# A nanobody against a MerR family regulator

The target is a bacterial transcriptional regulator of the MerR family, or possibly one domain of it. Its binding site combines a helical surface, where leucines lie among charged and polar side chains, with a basic loop near the amino terminus. The binder is a 126-residue nanobody that reaches this site with its three variable loops, CDR1, CDR2 and CDR3.

Target sequence: MAVIRKKLFYKIGDVCKLCSIQPHVLRYWETEFTLLSPAKNRAGQRIYREKDLQLVQAIKQLLYQEGYTISGANKKLLDDGKSDLPLFKQSFKADQGPALSEIQKELEEILKILD

Starting nanobody: QVQLVESGGGLVQAGGSLRLSCAVSGRTYLVIFVGWFRQAPGKEREFVAGIFWVTGTTYVADSAKGRFTISRDNAKNSVYLQMDSLKPEDTALYYCAAQSPFNPNQSLSESSFAYWGQGTQVTVSS

The predicted pose of the binder on its target:
């Protein structure tokens, strides 16, 4: 039986405080990092999720501790994302039903990023 | 890429306490959520408690509420499970597990966790 974590949503001010990053730097990274693409609510405000906070921390580590360029860090995160996708790891198993359609939606979203 | 090593298990009398540790090493930016699972003999593995790496927000299963506390020390790349008021039914192999930020499945089921430790045994005698 699957138990789903409550989804937590954050505004840009929360992200900047939690991740120790200036808003203009975060907005610039959003233009440069494919996987850092927060949704917007009906009022046009950016909505971040836990994965976005972790991606900001990953970007900080790659740029500031490991010496990547921005383009190199973007490529690195995309490569890491490929290796961790459940669908790529389960390519030899056939799955049917509603769970498969949910997985297809997520895979299509990720494939748009990789194109 | 990410390695998880549990420690702190052992034998304890009912009503006693233990503190489990999970050391996270490797590419720690691939870790968004660290959880503890346990598996008693003849039972399925079940979620016990978990914590978000960046925010520290915690989740504790109903069976453990009020008795178990999860915490993290990011400077040591470690997650701790403090287990108080232990009961014989808490006897199990306890696993540390972690989710990656790239997995769209946000459930607390085993299949949503990309990285697993070897487990540490907790035995509670009556």
């Amino acid at each position: 039986m699957a138990v789903i974590r409550k989804k937590l949503f954050y505004k840009i001010g929360d992200v900047c405080k939690l991740c120790s990053i200036q808003p203009h730097v975060l907005r610039y990274w959003e233009t440069e990092f494919t996987l850092l693409s927060p949704a917007k609510n009906r009022a046009g405000q950016r909505i971040y999720r836990e994965k976005d906070l972790q991606l900001v921390q990953a970007i900080k580590q790659l740029l500031y501790q490991e010496g990547y360029t921005i383009s190199g860090a973007n490529k690195k995160l995309l490569d890491d994302g490929k290796s961790d996708l459940p669908l790529f790891k389960q390519s030899f198993k056939a799955d049917q039903g509603p769970a498969l359609s949910e997985i297809q939606k997520e895979l299509e979203e990720i494939l748009k990023i990789l194109d | 890429q990410v390695q998880l090593v549990e420690s702190g298990g052992g034998l304890v009398q009912a009503g006693g306490s233990l503190r489990l540790s999970c050391a996270v090493s490797g590419r720690t930016y691939l870790v968004i959520f660290v959880g503890w699972f346990r598996q008693a003999p003849g039972k399925e593995r079940e979620f016990v408690a978990g914590i978000f790496w960046v925010t520290g927000t915690t989740y504790v299963a109903d069976s453990a509420k009020g008795r178990f506390t999860i915490s993290r020390d990011n400077a040591k790349n470690s997650v701790y499970l403090q287990m108080d008021s232990l009961k014989p039914e808490d006897t199990a192999l306890y696993y540390c597990a972690a989710q990656s930020p790239f997995n769209p499945n946000q459930s607390l089921s085993e299949s949503s966790f990309a990285y697993w430790g070897q487990g540490t045994q907790v035995t509670v005698s009556s």

All structures and binding outcomes here are computed, and none comes from an experiment. Residues are numbered sequentially along each chain, with no antibody numbering scheme. Each design mutates the nanobody and is compared with the parent sequence, meaning the best one found up to that point.

## CDR1 and CDR2

Phe52Tyr, in CDR2, is predicted to boost binding. Tyrosine rests against the same target residues as phenylalanine, Arg5, Leu8 and Glu50, while the binder's Gln106 gains contact with target Lys7. A ring bearing a hydroxyl plausibly suits these charged surroundings, although the nearly unchanged contacts do not establish the cause. Tyr52 joins the parent sequence.

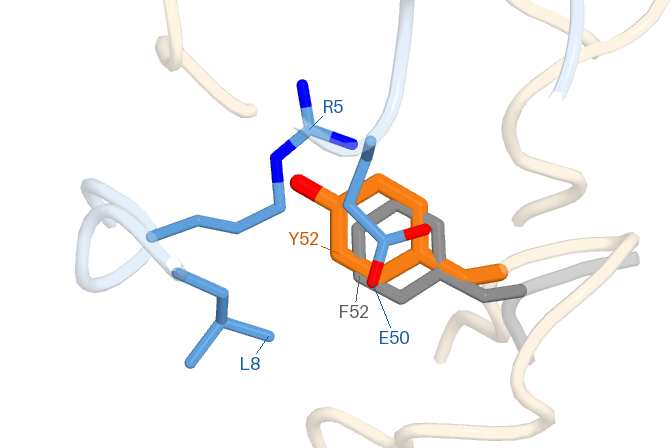
Phe52Tyr beside target Arg5, Leu8 and Glu50, with the old side chain gray, the new one orange and the target's residues blue. Here and below, any dashes link polar atoms that lie close in one sampled model; a bond that most other predictions lack is treated as absent in the text.

With Arg27Trp in CDR1, predicted affinity is much lower. The arginine forms a salt bridge with target Asp80, despite lying near the like charge of target Lys76. Tryptophan is bulky and neutral and cannot replace that pairing, which may be why the model finds no reliable placement for this design.

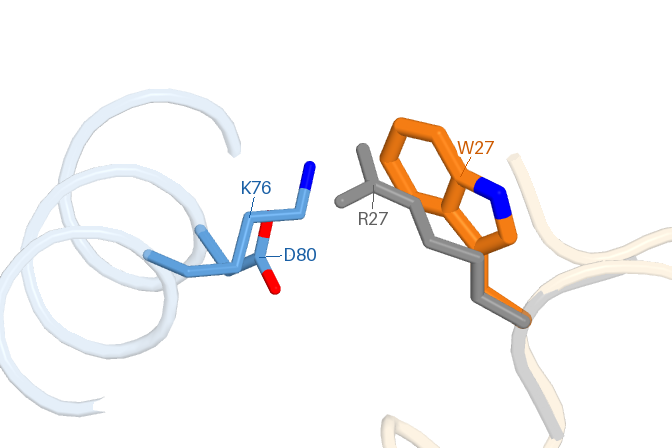
Arg27Trp near target Lys76 and Asp80, with the variant superimposed on the parent's pose.

The Phe33Leu design, also altered in CDR1, is less likely to bind, by the model. Phenylalanine lies against target Arg5, whereas leucine makes no lasting contact. The binder's Tyr52, Gln99 and Gln106 lose interactions with that arginine too. An aromatic face is a good partner for arginine, and this one probably holds Arg5 where its other partners can reach it.

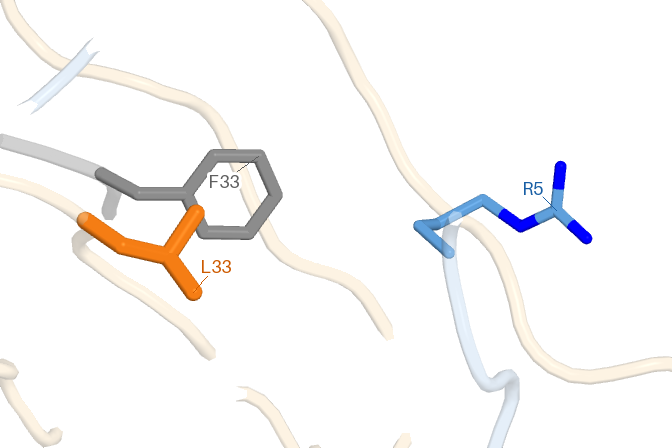
Phe33Leu and target Arg5.

Together, Arg27Pro and Tyr52Thr are predicted to diminish binding greatly. Proline gives up the salt bridge to target Asp80, and the small threonine touches target Glu50 but no longer Arg5 or Leu8. The binder's Gln106 also loses its hold on the target's amino-terminal loop. Either mutation could account for the decline.

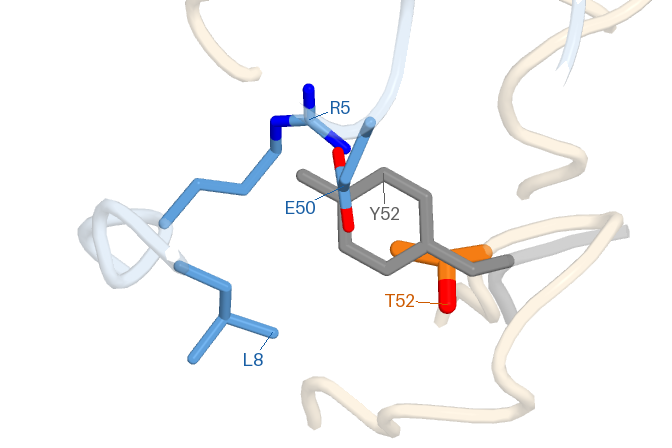
Tyr52Thr with target Arg5, Leu8 and Glu50.

Predicted affinity is far lower for Thr55Arg, in CDR2. Threonine fits against target Tyr10 and Glu50 and forms a hydrogen bond with the glutamate. Arginine might seem a natural partner for that acid, yet the design has no dependable pose. The likely inference is that a long side chain cannot reproduce the close fit of a short one.

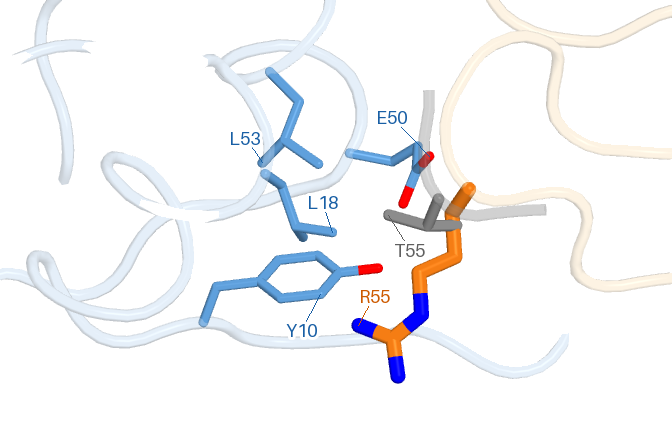
Thr55Arg among target Tyr10, Leu18, Glu50 and Leu53.

Tyr29Lys, in CDR1, makes the nanobody much less likely to bind, by the model. The tyrosine ring lies on target Ala58, Leu62 and Leu77, with a hydrogen bond from the side chain to Asp80 and another from the backbone to Gln54. With lysine, the model cannot settle on an arrangement. A flexible, charged side chain is presumably a poor cover for this nonpolar patch. The parent sequence still carries only Phe52Tyr.

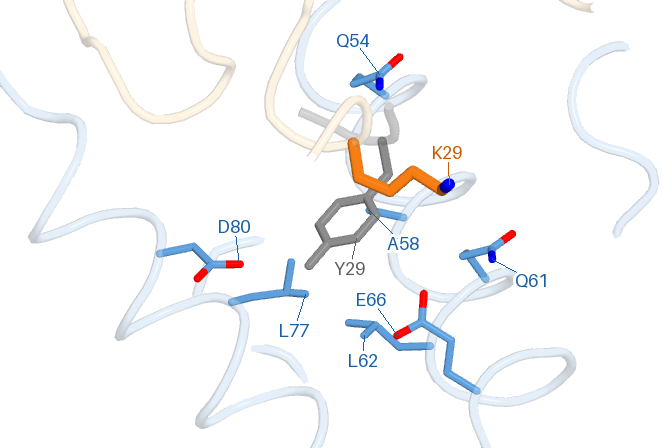
Tyr29Lys with target Gln54, Ala58, Leu62, Leu77 and Asp80.

## CDR3 and its CDR1 neighbours

Pro101Leu, in CDR3, gives higher predicted affinity. Proline touches only target Gln54, while leucine extends to Lys51 and Leu55 as well. The added nonpolar surface probably helps by covering the target leucine and the hydrocarbon stem of the lysine. The mutation is carried forward.

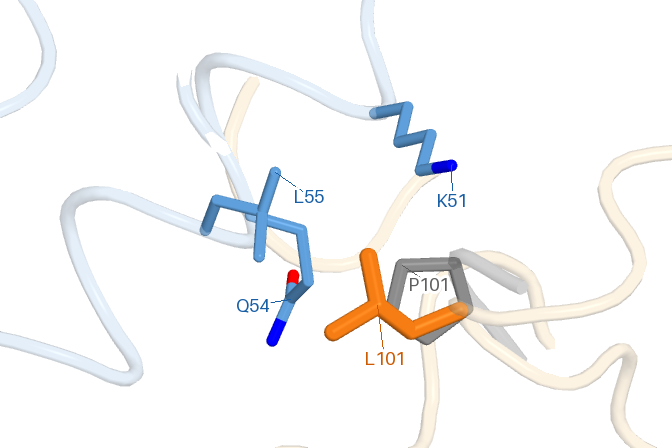
Pro101Leu against target Lys51, Gln54 and Leu55.

The pairing of Ile32Leu in CDR1 with Gln106Glu in CDR3 is predicted to boost binding. Glu106 keeps the backbone hydrogen bond to target Arg5 and the contact with Lys7, packs against Arg5, and adds a salt bridge to Arg49. Leu32 stays on target Glu50 and Lys51 but leaves Gln54, which also loses its hydrogen bond to the backbone of binder Val31. An acid among basic residues is an attractive explanation, but neither mutation is tested alone. Both enter the parent sequence.

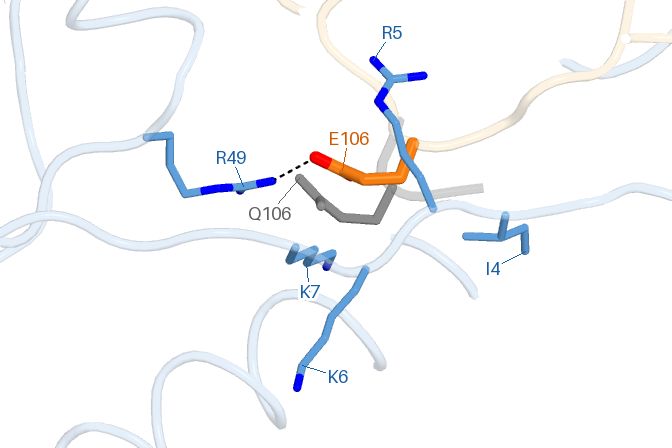
Gln106Glu beside target Arg5, Lys7 and Arg49.

A design combining Tyr29Phe with Leu108Phe, in CDR3, has lower predicted affinity. Phe108 reproduces the leucine's contacts with target Val3 and Arg5. Phe29, lacking a hydroxyl, loses the hydrogen bond to target Asp80 and no longer reaches Leu62 or Leu77. This suggests that the hydroxyl helps seat the ring, though a cost at position 108 cannot be excluded.

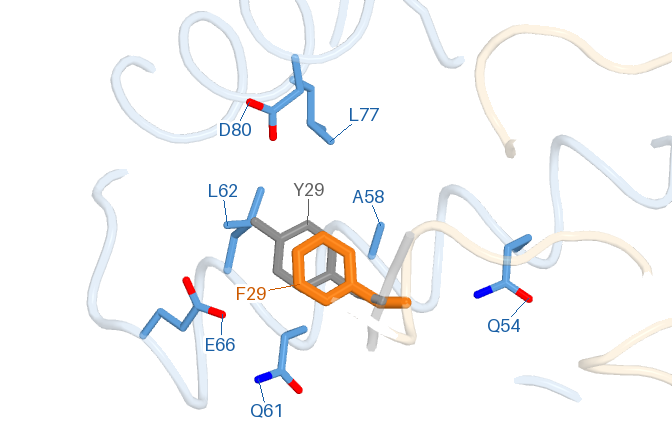
Tyr29Phe with target Ala58, Gln61, Leu62, Leu77 and Asp80.

## Polar contacts around the site

Tyr59His, in CDR2, leaves predicted affinity about the same. Tyrosine touches target Arg5 and forms a hydrogen bond to the backbone of Lys6, and histidine maintains neither interaction. These contacts appear dispensable, perhaps because other binder residues hold the same loop. The parent sequence keeps its tyrosine.

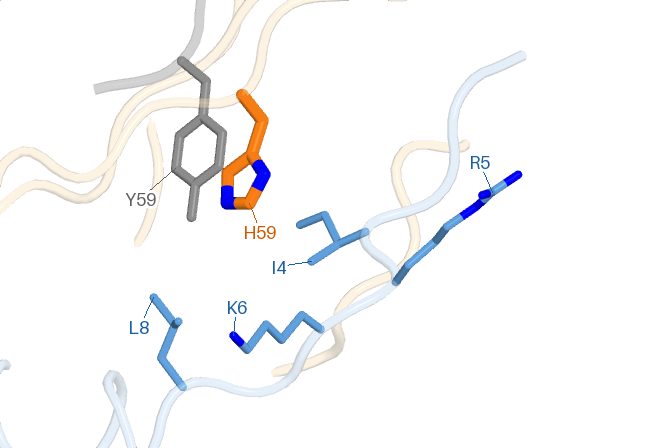
Tyr59His near target Arg5 and Lys6.

By the model, the CDR3 mutation Tyr115Asn makes binding neither more nor less likely. The hydrogen bond from tyrosine to target Asp84 disappears, and the shorter asparagine finds no steady partner. A bond that water can readily replace often contributes little, which may be the case here. The mutation is not retained.

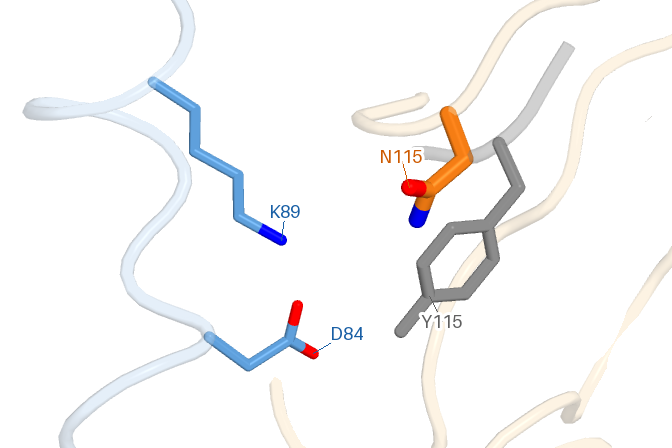
Tyr115Asn with target Asp84 and Lys89.

Arg27Asn with Gln99Tyr, in CDR3, is predicted to diminish binding sharply. The salt bridge from position 27 to target Asp80 is lost, as is the hydrogen bond from position 99 to target Arg5, and neither new side chain engages the target consistently. The nanobody shifts, and its Phe33 and Asn105 also part from Arg5. The two effects cannot be separated, but the result agrees with the other designs that remove Arg27.

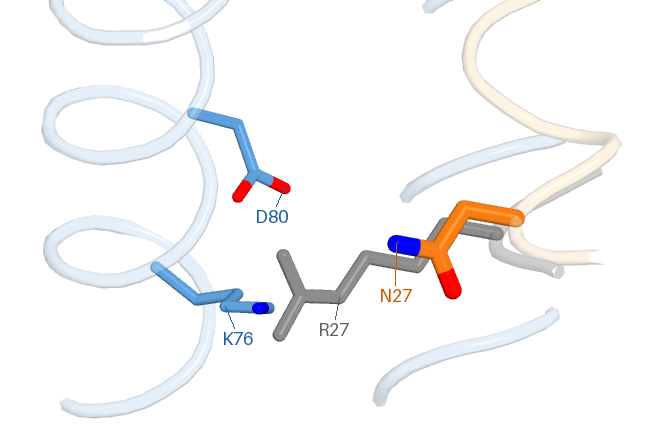
Arg27Asn near target Lys76 and Asp80.

## Side chains facing the helices

Leu32Tyr lowers predicted affinity. Tyrosine contacts target Glu50 and Lys51 just as leucine does. Elsewhere, binder Val31 regains its backbone hydrogen bond to target Gln54, while binder Leu30 loses touch with target Asp80. The larger ring may disturb CDR1, but the contacts offer no clear explanation.

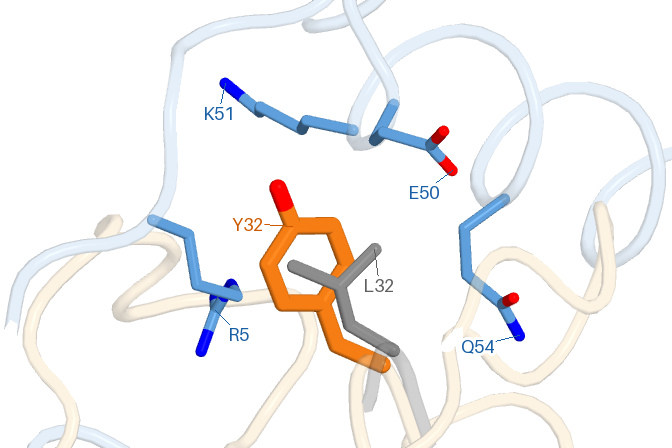
Leu32Tyr beside target Glu50, Lys51 and Gln54.

Thr55Tyr yields a design far less likely to bind, by the model. The ring reaches target Leu18, abandoning the threonine's contact with Tyr10 and its hydrogen bond to Glu50. As with arginine at this position, a large side chain seems unable to use the niche that threonine fills.

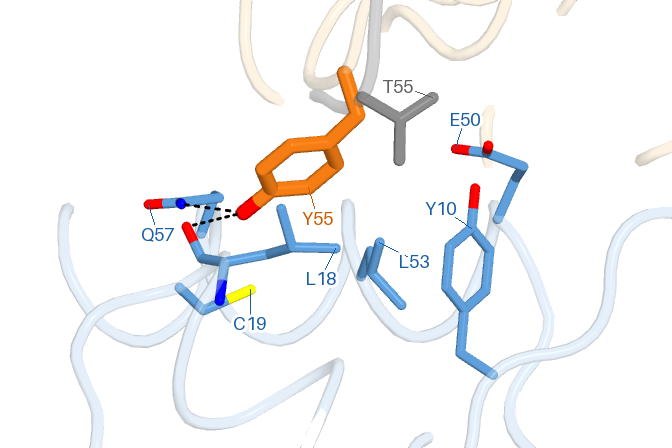
Thr55Tyr among target Tyr10, Leu18 and Glu50.

Predicted affinity is essentially unchanged by Phe102Tyr, in CDR3. Both rings lie against target Leu35, Asp80, Gly81 and Asp84. Tyrosine trades packing on target Leu77 for a hydrogen bond to its backbone, and binder Leu30 loses contact with target Asp80. The gains and losses apparently balance, and Phe102 stays in the parent sequence.

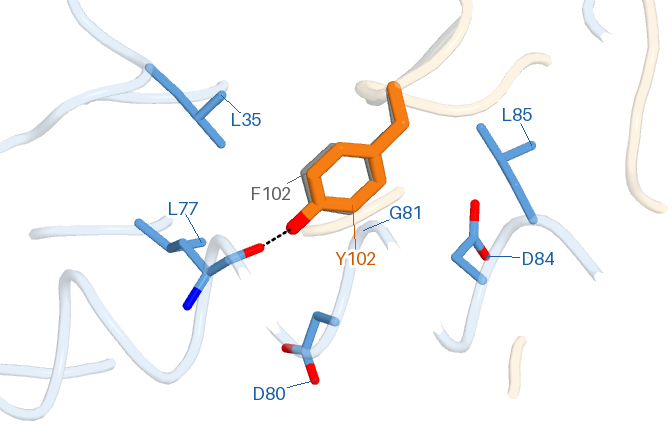
Phe102Tyr with target Leu35, Leu77, Asp80, Gly81 and Asp84.

For Tyr29Gln combined with Tyr52Arg, predicted affinity is much lower. Gln29 keeps the backbone bond to target Gln54 and still touches Ala58, but loses Gln61, Leu62, Leu77 and Asp80. Arg52 gains a salt bridge to target Glu50 and a hydrogen bond to the backbone of Lys6, yet brings a positive charge close to Arg5. Meanwhile, binder Thr55 loses its contacts with target Tyr10 and Glu50. The new bonds evidently fail to repay these costs, and each mutation's share is unknown.

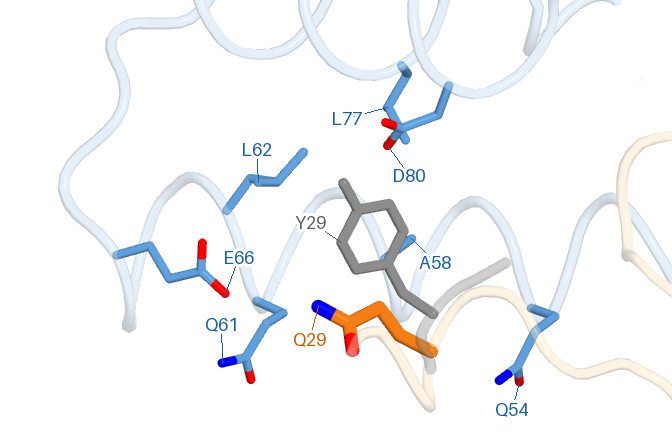
Tyr29Gln with target Gln54, Ala58, Gln61, Leu62, Leu77 and Asp80.

## The complete interface

The best design carries Ile32Leu, Phe52Tyr, Pro101Leu and Gln106Glu. Its predicted affinity is far higher than that of the starting nanobody, and its interface is modelled with confidence.

Final nanobody: QVQLVESGGGLVQAGGSLRLSCAVSGRTYLVLFVGWFRQAPGKEREFVAGIYWVTGTTYVADSAKGRFTISRDNAKNSVYLQMDSLKPEDTALYYCAAQSLFNPNESLSESSFAYWGQGTQVTVSS

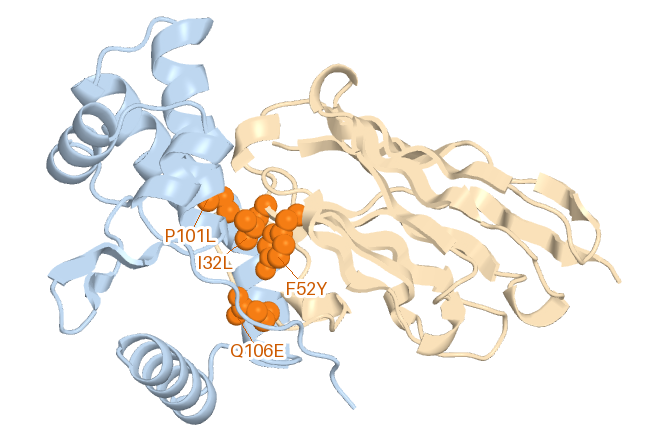
The final complex, with the target pale blue, the binder pale orange and the side chains that differ from the start shown as orange spheres.

On the helical surface, the predictions favor arginine at binder position 27 and tyrosine at 29, both engaging target Asp80, with the tyrosine also covering Leu62 and Leu77. Position 55 is best served by the small, hydrogen-bonding threonine beside target Tyr10 and Glu50. Leucine is preferred to proline at 101, where it reaches target Leu55, and to tyrosine at 32. Position 102 accepts either phenylalanine or tyrosine.

At the basic loop, the predictions favor aromatic rings around target Arg5: phenylalanine at binder position 33 and tyrosine at 52, which in the final model also forms a hydrogen bond to that arginine. Glutamate at 106, paired with target Arg49, is favored in combination with Leu32. The binder's tyrosines at 59 and 115 appear to matter less.

The changes to avoid, by the model, are bulky side chains at 55, loss of the ring at 33, and replacement of Arg27 or Tyr29. A new salt bridge or hydrogen bond is no assurance of higher predicted affinity when it comes at the expense of the packing around it.